User: A binder for this DUF4258 domain-containing protein from Psychrobacter faces a site where greasy side chains lie among charged ones. How does a nanobody cover the former without leaving the latter short of partners?

Target: MLKPTYHFEKRIAQRGISRAMVKWTIDNGEIKGDKFITTRKIIRSIISKMNARITKLDRLKTKFKHFNVARLIDKARNRLLVQKKIALKILAKGGVVVVVDNAALITAYDVDSYKKY

Starting nanobody: QVQLQESGGGLVQAGDSLRLSCAASGRGFILYRMGWFRQAPGKEREFVAASSSSTYYADSVKGRFTISRNNAKNTVYLQMNSLKPEDTAVYYCVAMLLGFGGEVSAEEDYDYWGQGTQVTVSS

Backbone model:
Amino acid sequence: MLKPTYHFEKRIAQRGISRAMVKWTIDNGEIKGDKFITTRKIIRSIISKMNARITKLDRLKTKFKHFNVARLIDKARNRLLVQKKIALKILAKGGVVVVVDNAALITAYDVDSYKKY
Amino acid sequence: QVQLQESGGGLVQAGDSLRLSCAASGRGFILYRMGWFRQAPGKEREFVAASSSSTYYADSVKGRFTISRNNAKNTVYLQMNSLKPEDTAVYYCVAMLLGFGGEVSAEEDYDYWGQGTQVTVSS
Repeated sequence: MLKPTYHFEKRIAQRGISRAMVKWTIDNGEIKGDKFITTRKIIRSIISKMNARITKLDRLKTKFKHFNVARLIDKARNRLLVQKKIALKILAKGGVVVVVDNAALITAYDVDSYKKY
Repeated sequence: QVQLQESGGGLVQAGDSLRLSCAASGRGFILYRMGWFRQAPGKEREFVAASSSSTYYADSVKGRFTISRNNAKNTVYLQMNSLKPEDTAVYYCVAMLLGFGGEVSAEEDYDYWGQGTQVTVSS
């Protein structure tokens, strides 16, 4: 178990896939069998929804800037910005696929760099 | 995004038992090492227990505390028996995504933290 885990991390780092990208893909990807899949279409859709939420939070912050609610709005907004930054990195790869089996991370790869024969 | 919510803390007397629960939301619960840290007033956070394919315990709680998990319910538990005043602390539920070689006792390697639940053990 430790050996596959150790090799997994090293292997995906060589592909430019970070821990954050893996987590984002697990949280947001389409589930298809043993895979969590993000594509450009999926990622762009999620980013569009994030942008709409950020705009709404900015309007609410202006309305409620003098209370503890403003601090909560900032926390929610910052969380979305961190997630959007990760999403943009995944988008630059055309998407990321994470493969799992029996509660283990098996591999991950980016869609743009993957070639089929 | 994993969110963690602890419950079950309270005030008890030395020798009593207490069971903490932690409900996890989000996807991929089985891909995480779930665990507990605690922080007594004026002290550093310390590792208590963790569960993945194996279970791990700090020496100070071995034989008294038992960690378990229910993957179907996305819940991890800490059964604390033979409680001592030294066990008084805020207990935090934690989660670490497996596959990246994290240290079980290193707080910096845990991705997600709950808000904590207070356990107070009186003499």

Advisor: It starts out using mainly two loops. In CDR1, R27 hydrogen-bonds to the target backbone and L31 rests on hydrophobic strand residues. In CDR3, L97 and F100 lie against the target's helices, while D111 pairs with the target's R19 and K23.

All structures and effects here are computed predictions, judged at the interface, and none is measured. Numbering runs sequentially along each chain, and mutations always refer to the binder. Each round is compared with the baseline, the best design so far.

User: What does R27Y+G99N do?

Advisor: Predicted affinity falls. R27 donates hydrogen bonds to the backbone of the target's I26, D27 and G29, a pattern tyrosine is unlikely to reproduce. G99 only grazes the target. The variant cannot be placed reliably, so its contacts are unknown, and the baseline stays.

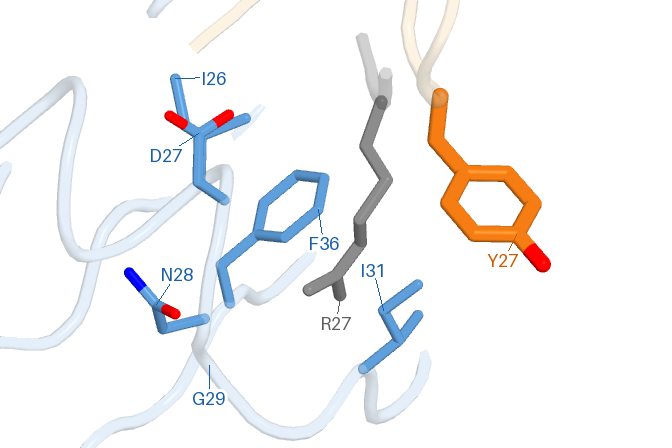
R27Y overlaid on the earlier pose near target I26, D27 and G29, with the old side chain gray, the new one orange and target residues blue. The close-ups each come from a single predicted structure, whose polar contacts are dashed; the discussion ignores those that don't recur across predictions.

User: And G28R+G101A?

Advisor: Predicted affinity is essentially unchanged. Both glycines had only marginal contact. Now R28 hydrogen-bonds to the backbone of target G33 and leans on F36, while A101's backbone bonds to target E9. Binder Y112 also gains a bond to target D27. These additions bring no net benefit, and neither mutation is kept.

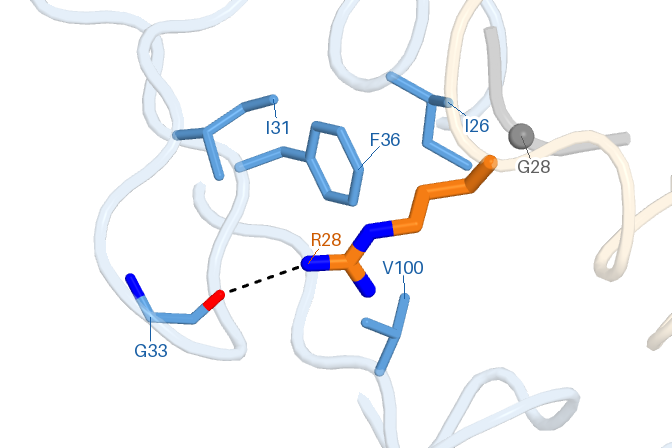
G28R beside target G33 and F36.

User: What about R27E+L97F?

Advisor: The pair is predicted to destabilize the complex, and the pose is uncertain. Glutamate cannot donate arginine's hydrogen bonds and would bring negative charge toward target D27. Phenylalanine may also crowd the space L97 fills against target K23, I26 and L105. The baseline holds.

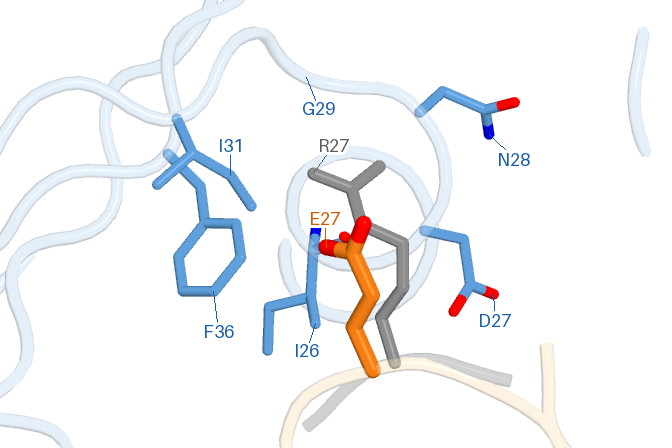
R27E superimposed on the earlier pose near target D27 and G29.

User: How does L98T+E103D fare?

Advisor: The predicted effect is positive, and this becomes the baseline. In CDR3, L98 brushed target L105, and the smaller, more polar T98 lightly touches target L2, A103 and L105. Binder position 103 has no lasting contact with either acid. The contacts do not explain the gain.

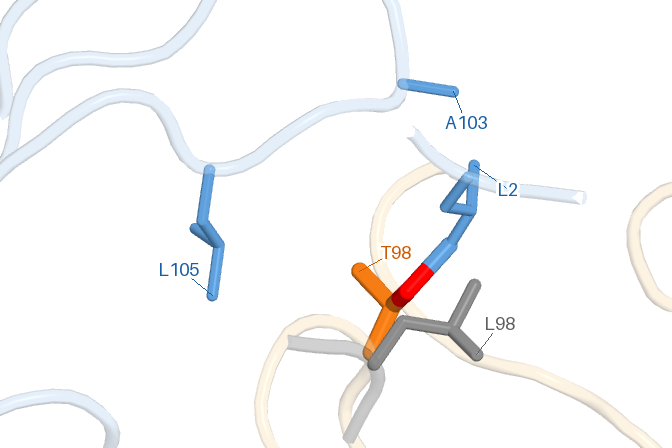
L98T near target L2, A103 and L105.

User: What happens with F100L+G101L?

Advisor: Predicted affinity decreases sharply, with no dependable pose. F100's ring lies against target F8, E9, I12, R19 and V22, and leucine would probably cover less of that surface. Replacing G101, which skims target E9, may also restrict the loop. Both are discarded.

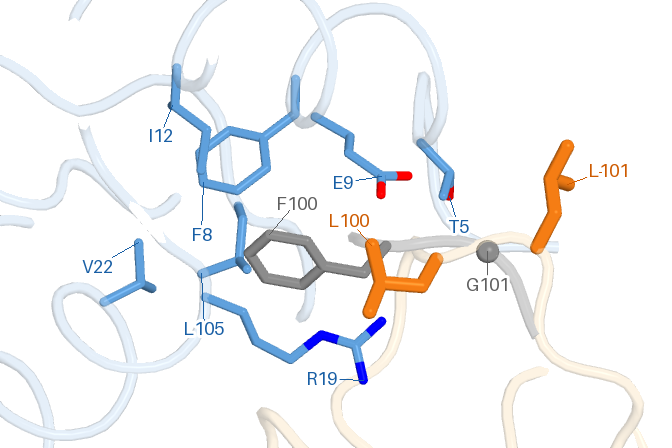
F100L+G101L laid onto the earlier pose by target F8, E9 and I12.

User: And T98K+G101D?

Advisor: The predicted effect is negative, so the baseline stands. K98, like threonine, just brushes target A103 and L105. D101 gains contact with target Y6 and a backbone hydrogen bond to E9, but also puts its carboxylate near E9's. That repulsion plausibly outweighs the new contacts.

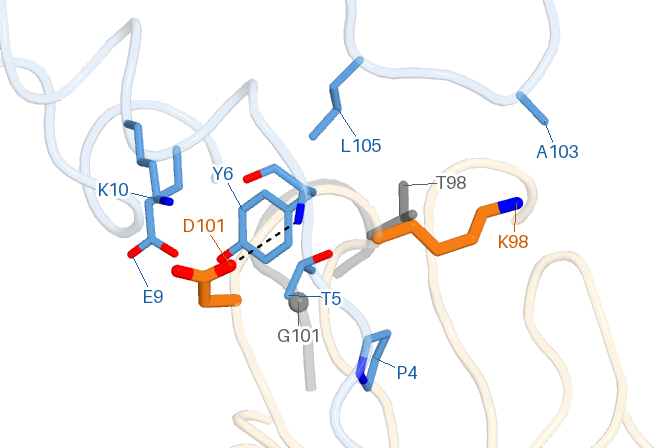
G101D+T98K with target Y6, E9, A103 and L105.

User: What comes of Y32L+T98S?

Advisor: A large fall in predicted affinity, and the variant is dropped. Y32 in CDR1 only skims target K23 and D27, and T98's contacts are similarly faint. They might support the loops' shapes, but with no trustworthy pose the loss remains unexplained.

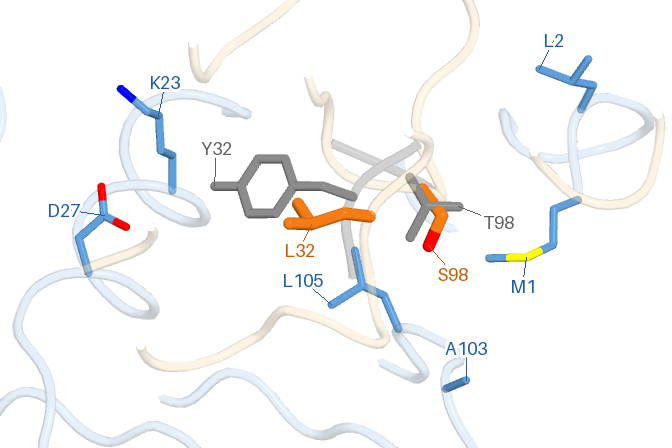
T98S+Y32L near target L2, K23, D27 and L105.

User: How about D111S+Y112W?

Advisor: Predicted affinity decreases, and the placement is doubtful. Serine cannot keep D111's salt bridges to target R19 and K23, and tryptophan puts a larger ring where Y112 rests on K23. Lost charge pairing is a reasonable suspect. Neither mutation carries forward.

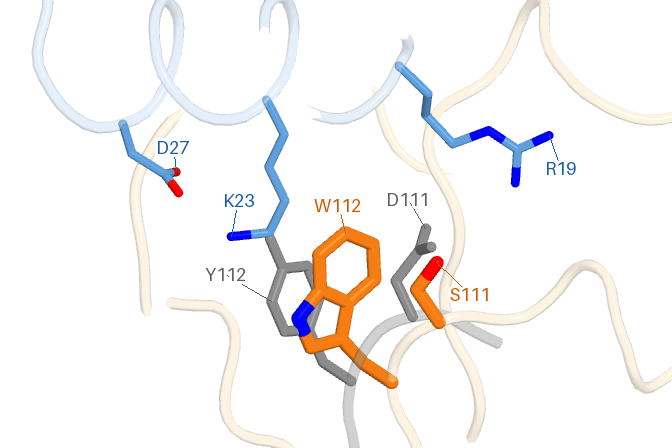
D111S+Y112W beside target R19, K23 and D27.

User: What does M96E+E107P change?

Advisor: It is predicted to stabilize the complex and becomes the baseline. M96 in CDR3 had no persistent contact, whereas E96 forms a salt bridge with target K23, although binder D111 loses its bridge to R19. An extra acid seems to suit this basic patch. Position 107 stays off the interface, but proline could contribute by stiffening the loop.

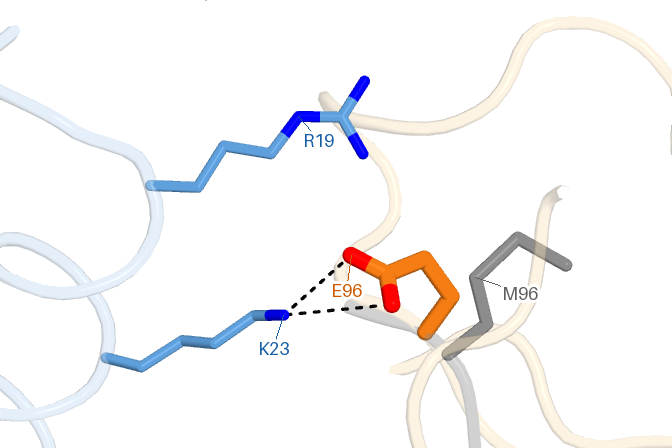
M96E with target R19 and K23.

User: And R27I+Y112L?

Advisor: Predicted affinity falls steeply, and no reliable pose emerges. Isoleucine's side chain offers no donors for the target backbone that R27 binds, while leucine removes the ring lying on target K23. Either could hurt, and the baseline is retained.

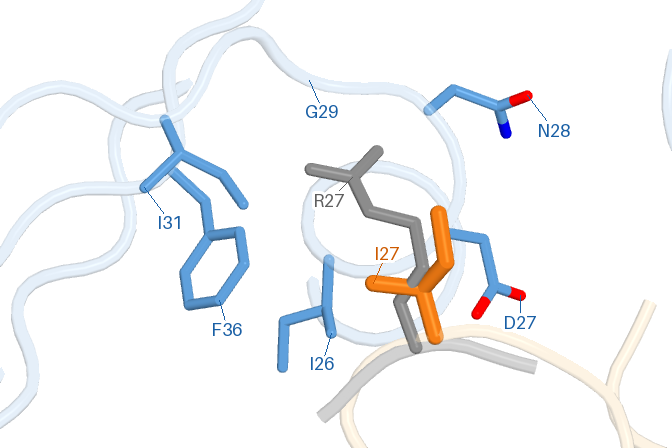
R27I overlaid on the earlier pose near target I26, D27 and G29.

User: What is the result of I30R+Y112H?

Advisor: Predicted affinity rises, and both mutations join the baseline. I30 in CDR1 rested against target A103, whereas R30 hydrogen-bonds to the backbone of target N102. H112 keeps tyrosine's contact with target K23 and adds a hydrogen bond to it. Binder E96 also settles against target R19. Polar partners appear to suit these spots, though neither mutation can be credited alone.

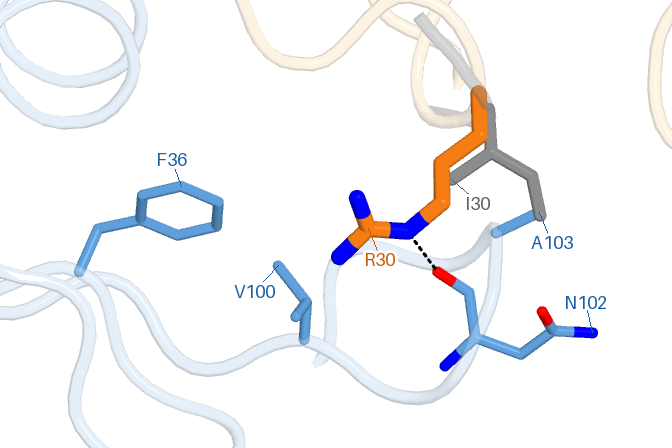
I30R near target N102 and A103.

User: What about L31P+Y32H?

Advisor: The predicted effect is strongly negative, with the pose unresolved. L31 covers target V100, A103 and L105. Proline would reach less of this hydrophobic patch and could distort CDR1. Y32 only grazes target K23, so histidine's share is unclear. The baseline stays.

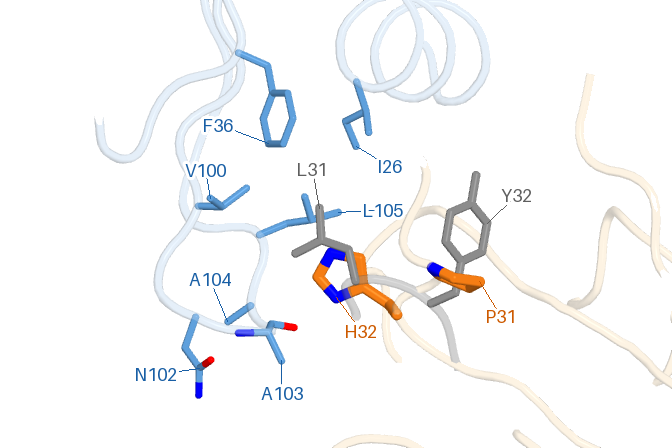
L31P+Y32H laid onto the earlier pose by target V100, A103 and L105.

User: How does F100S+H112Y do?

Advisor: It is predicted to destabilize the complex greatly and is set aside. The pose is uncertain, but small, polar serine could hardly replace F100's ring against target F8, I12 and L105. Restoring tyrosine may also cost H112's hydrogen bond to target K23.

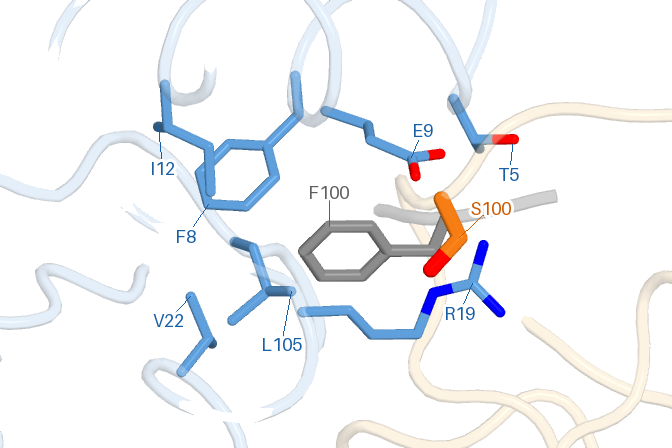
F100S superimposed on the earlier pose near target F8, I12 and L105.

User: And E96D+F100S?

Advisor: Predicted affinity drops steeply here too, without a credible pose, so the baseline holds. E96 bridges to target R19 and K23, and the shorter aspartate may not reach as well. F100S recurs with a different partner, which points toward the missing ring without isolating its effect.

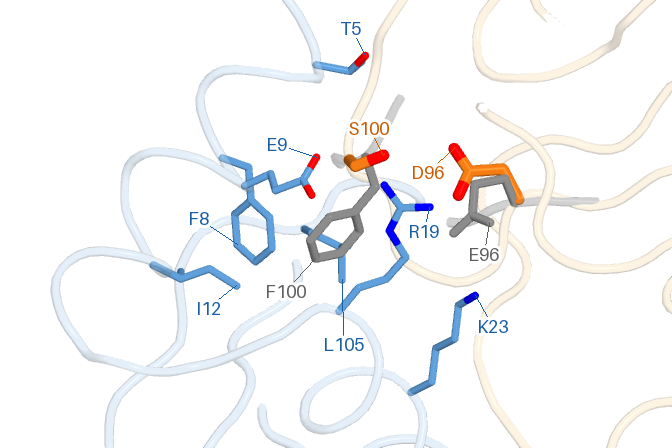
F100S+E96D overlaid on the earlier pose by target F8, I12, R19 and K23.

User: What does G99S+D111W do?

Advisor: Predicted affinity decreases markedly, and neither is kept. G99's backbone bonded to that of target E9, whereas S99 contacts target F8 and L105 and bonds to L105's backbone. W111 merely grazes target K23, giving up the salt bridges to it and R19. Binder F100 gains contacts with both, but E96 loses target R19 and L97 loses V22. The rearrangement probably does not make up for the lost charge pairing.

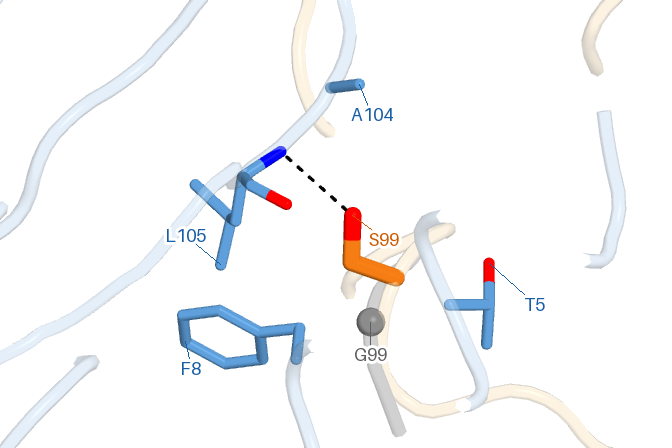
G99S beside target F8 and L105.

User: How about L97V+G101F?

Advisor: The predicted effect is negative and large, and the binder's placement is unreliable. L97 nestles among target V22, K23, I26 and L105, where valine may be too short. Phenylalanine adds bulk where G101 skims target E9 and R19. The baseline remains.

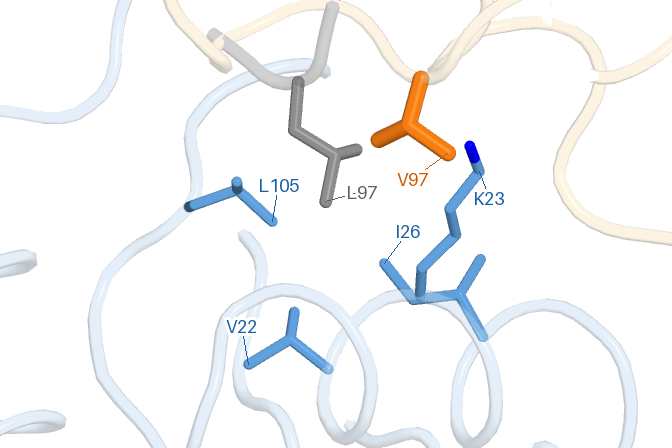
L97V among target V22, K23, I26 and L105.

User: And R27K+L97Y?

Advisor: Together they are predicted to destabilize the complex severely. No pose is dependable, and both are dropped. Lysine keeps R27's charge but lacks the flat guanidinium that spreads hydrogen bonds along the target backbone. Tyrosine, like phenylalanine, may be too large for L97's niche.

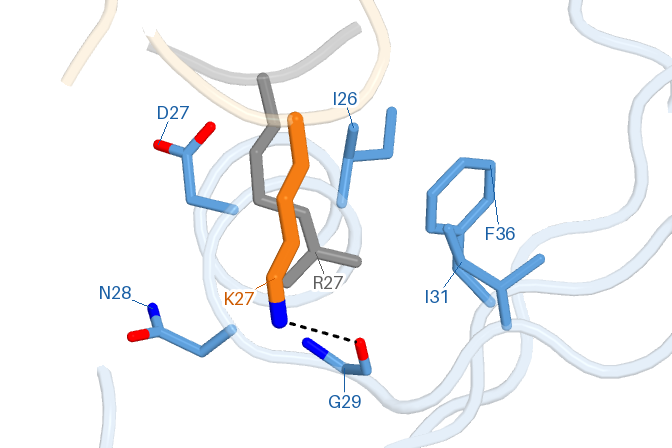
R27K near target I26, D27 and G29.

User: What happens with L97D+H112Y?

Advisor: Predicted affinity falls a long way, again with an uncertain pose, leaving the baseline in place. Aspartate would put a charge against the target's hydrophobic V22, I26 and L105, likely a costly burial even with K23 nearby. H112's hydrogen bond to K23 may go as well.

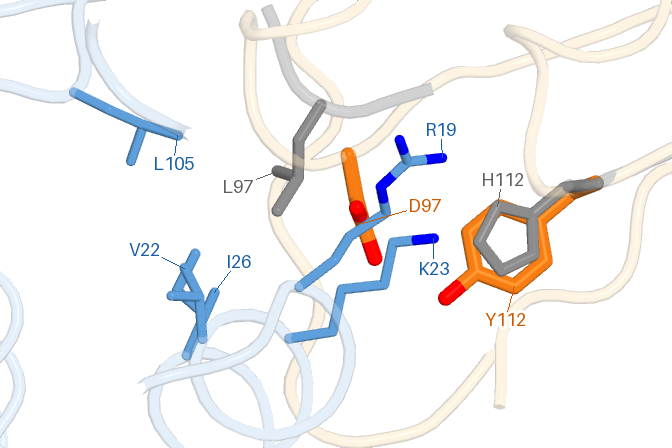
L97D+H112Y laid onto the earlier pose by target V22, K23, I26 and L105.

User: Which design is best overall?

Advisor: The one carrying I30R+M96E+L98T+E103D+E107P+Y112H. Its predicted affinity is far higher than the starting nanobody's, though its modelled interface is only moderately confident.

Final nanobody: QVQLQESGGGLVQAGDSLRLSCAASGRGFRLYRMGWFRQAPGKEREFVAASSSSTYYADSVKGRFTISRNNAKNTVYLQMNSLKPEDTAVYYCVAELTGFGGDVSAPEDYDHWGQGTQVTVSS

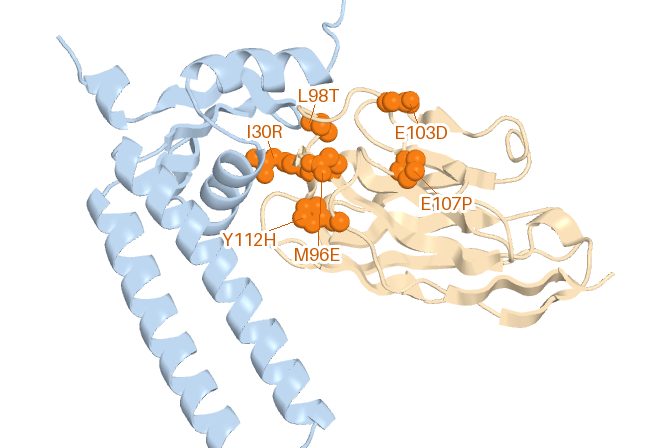
The final complex, with the target pale blue, the binder pale orange and side chains that differ from the start as orange spheres.

User: So what does this target want from a binder?

Advisor: The predictions favor a well-fitted hydrophobic center: leucine at binder position 31 over target V100, A103 and L105, leucine at 97 against target V22 and I26, and phenylalanine at 100 against target F8 and I12.

Around it they favor matched polar groups. Arginines at binder positions 27 and 30 bond to the target backbone, binder E96 and D111 pair with target R19 and K23, and binder H112 hydrogen-bonds to K23. Glycines at binder positions 99 and 101 appear to suit the approach to target E9, though alanine at 101 seems tolerated.

Since the mutations come in pairs, each single preference is an inference. The predictions argue against replacing the binder's R27 or Y32, resizing or charging its central hydrophobic residues, removing its acid at 111, and placing acids near the target's E9 or D27.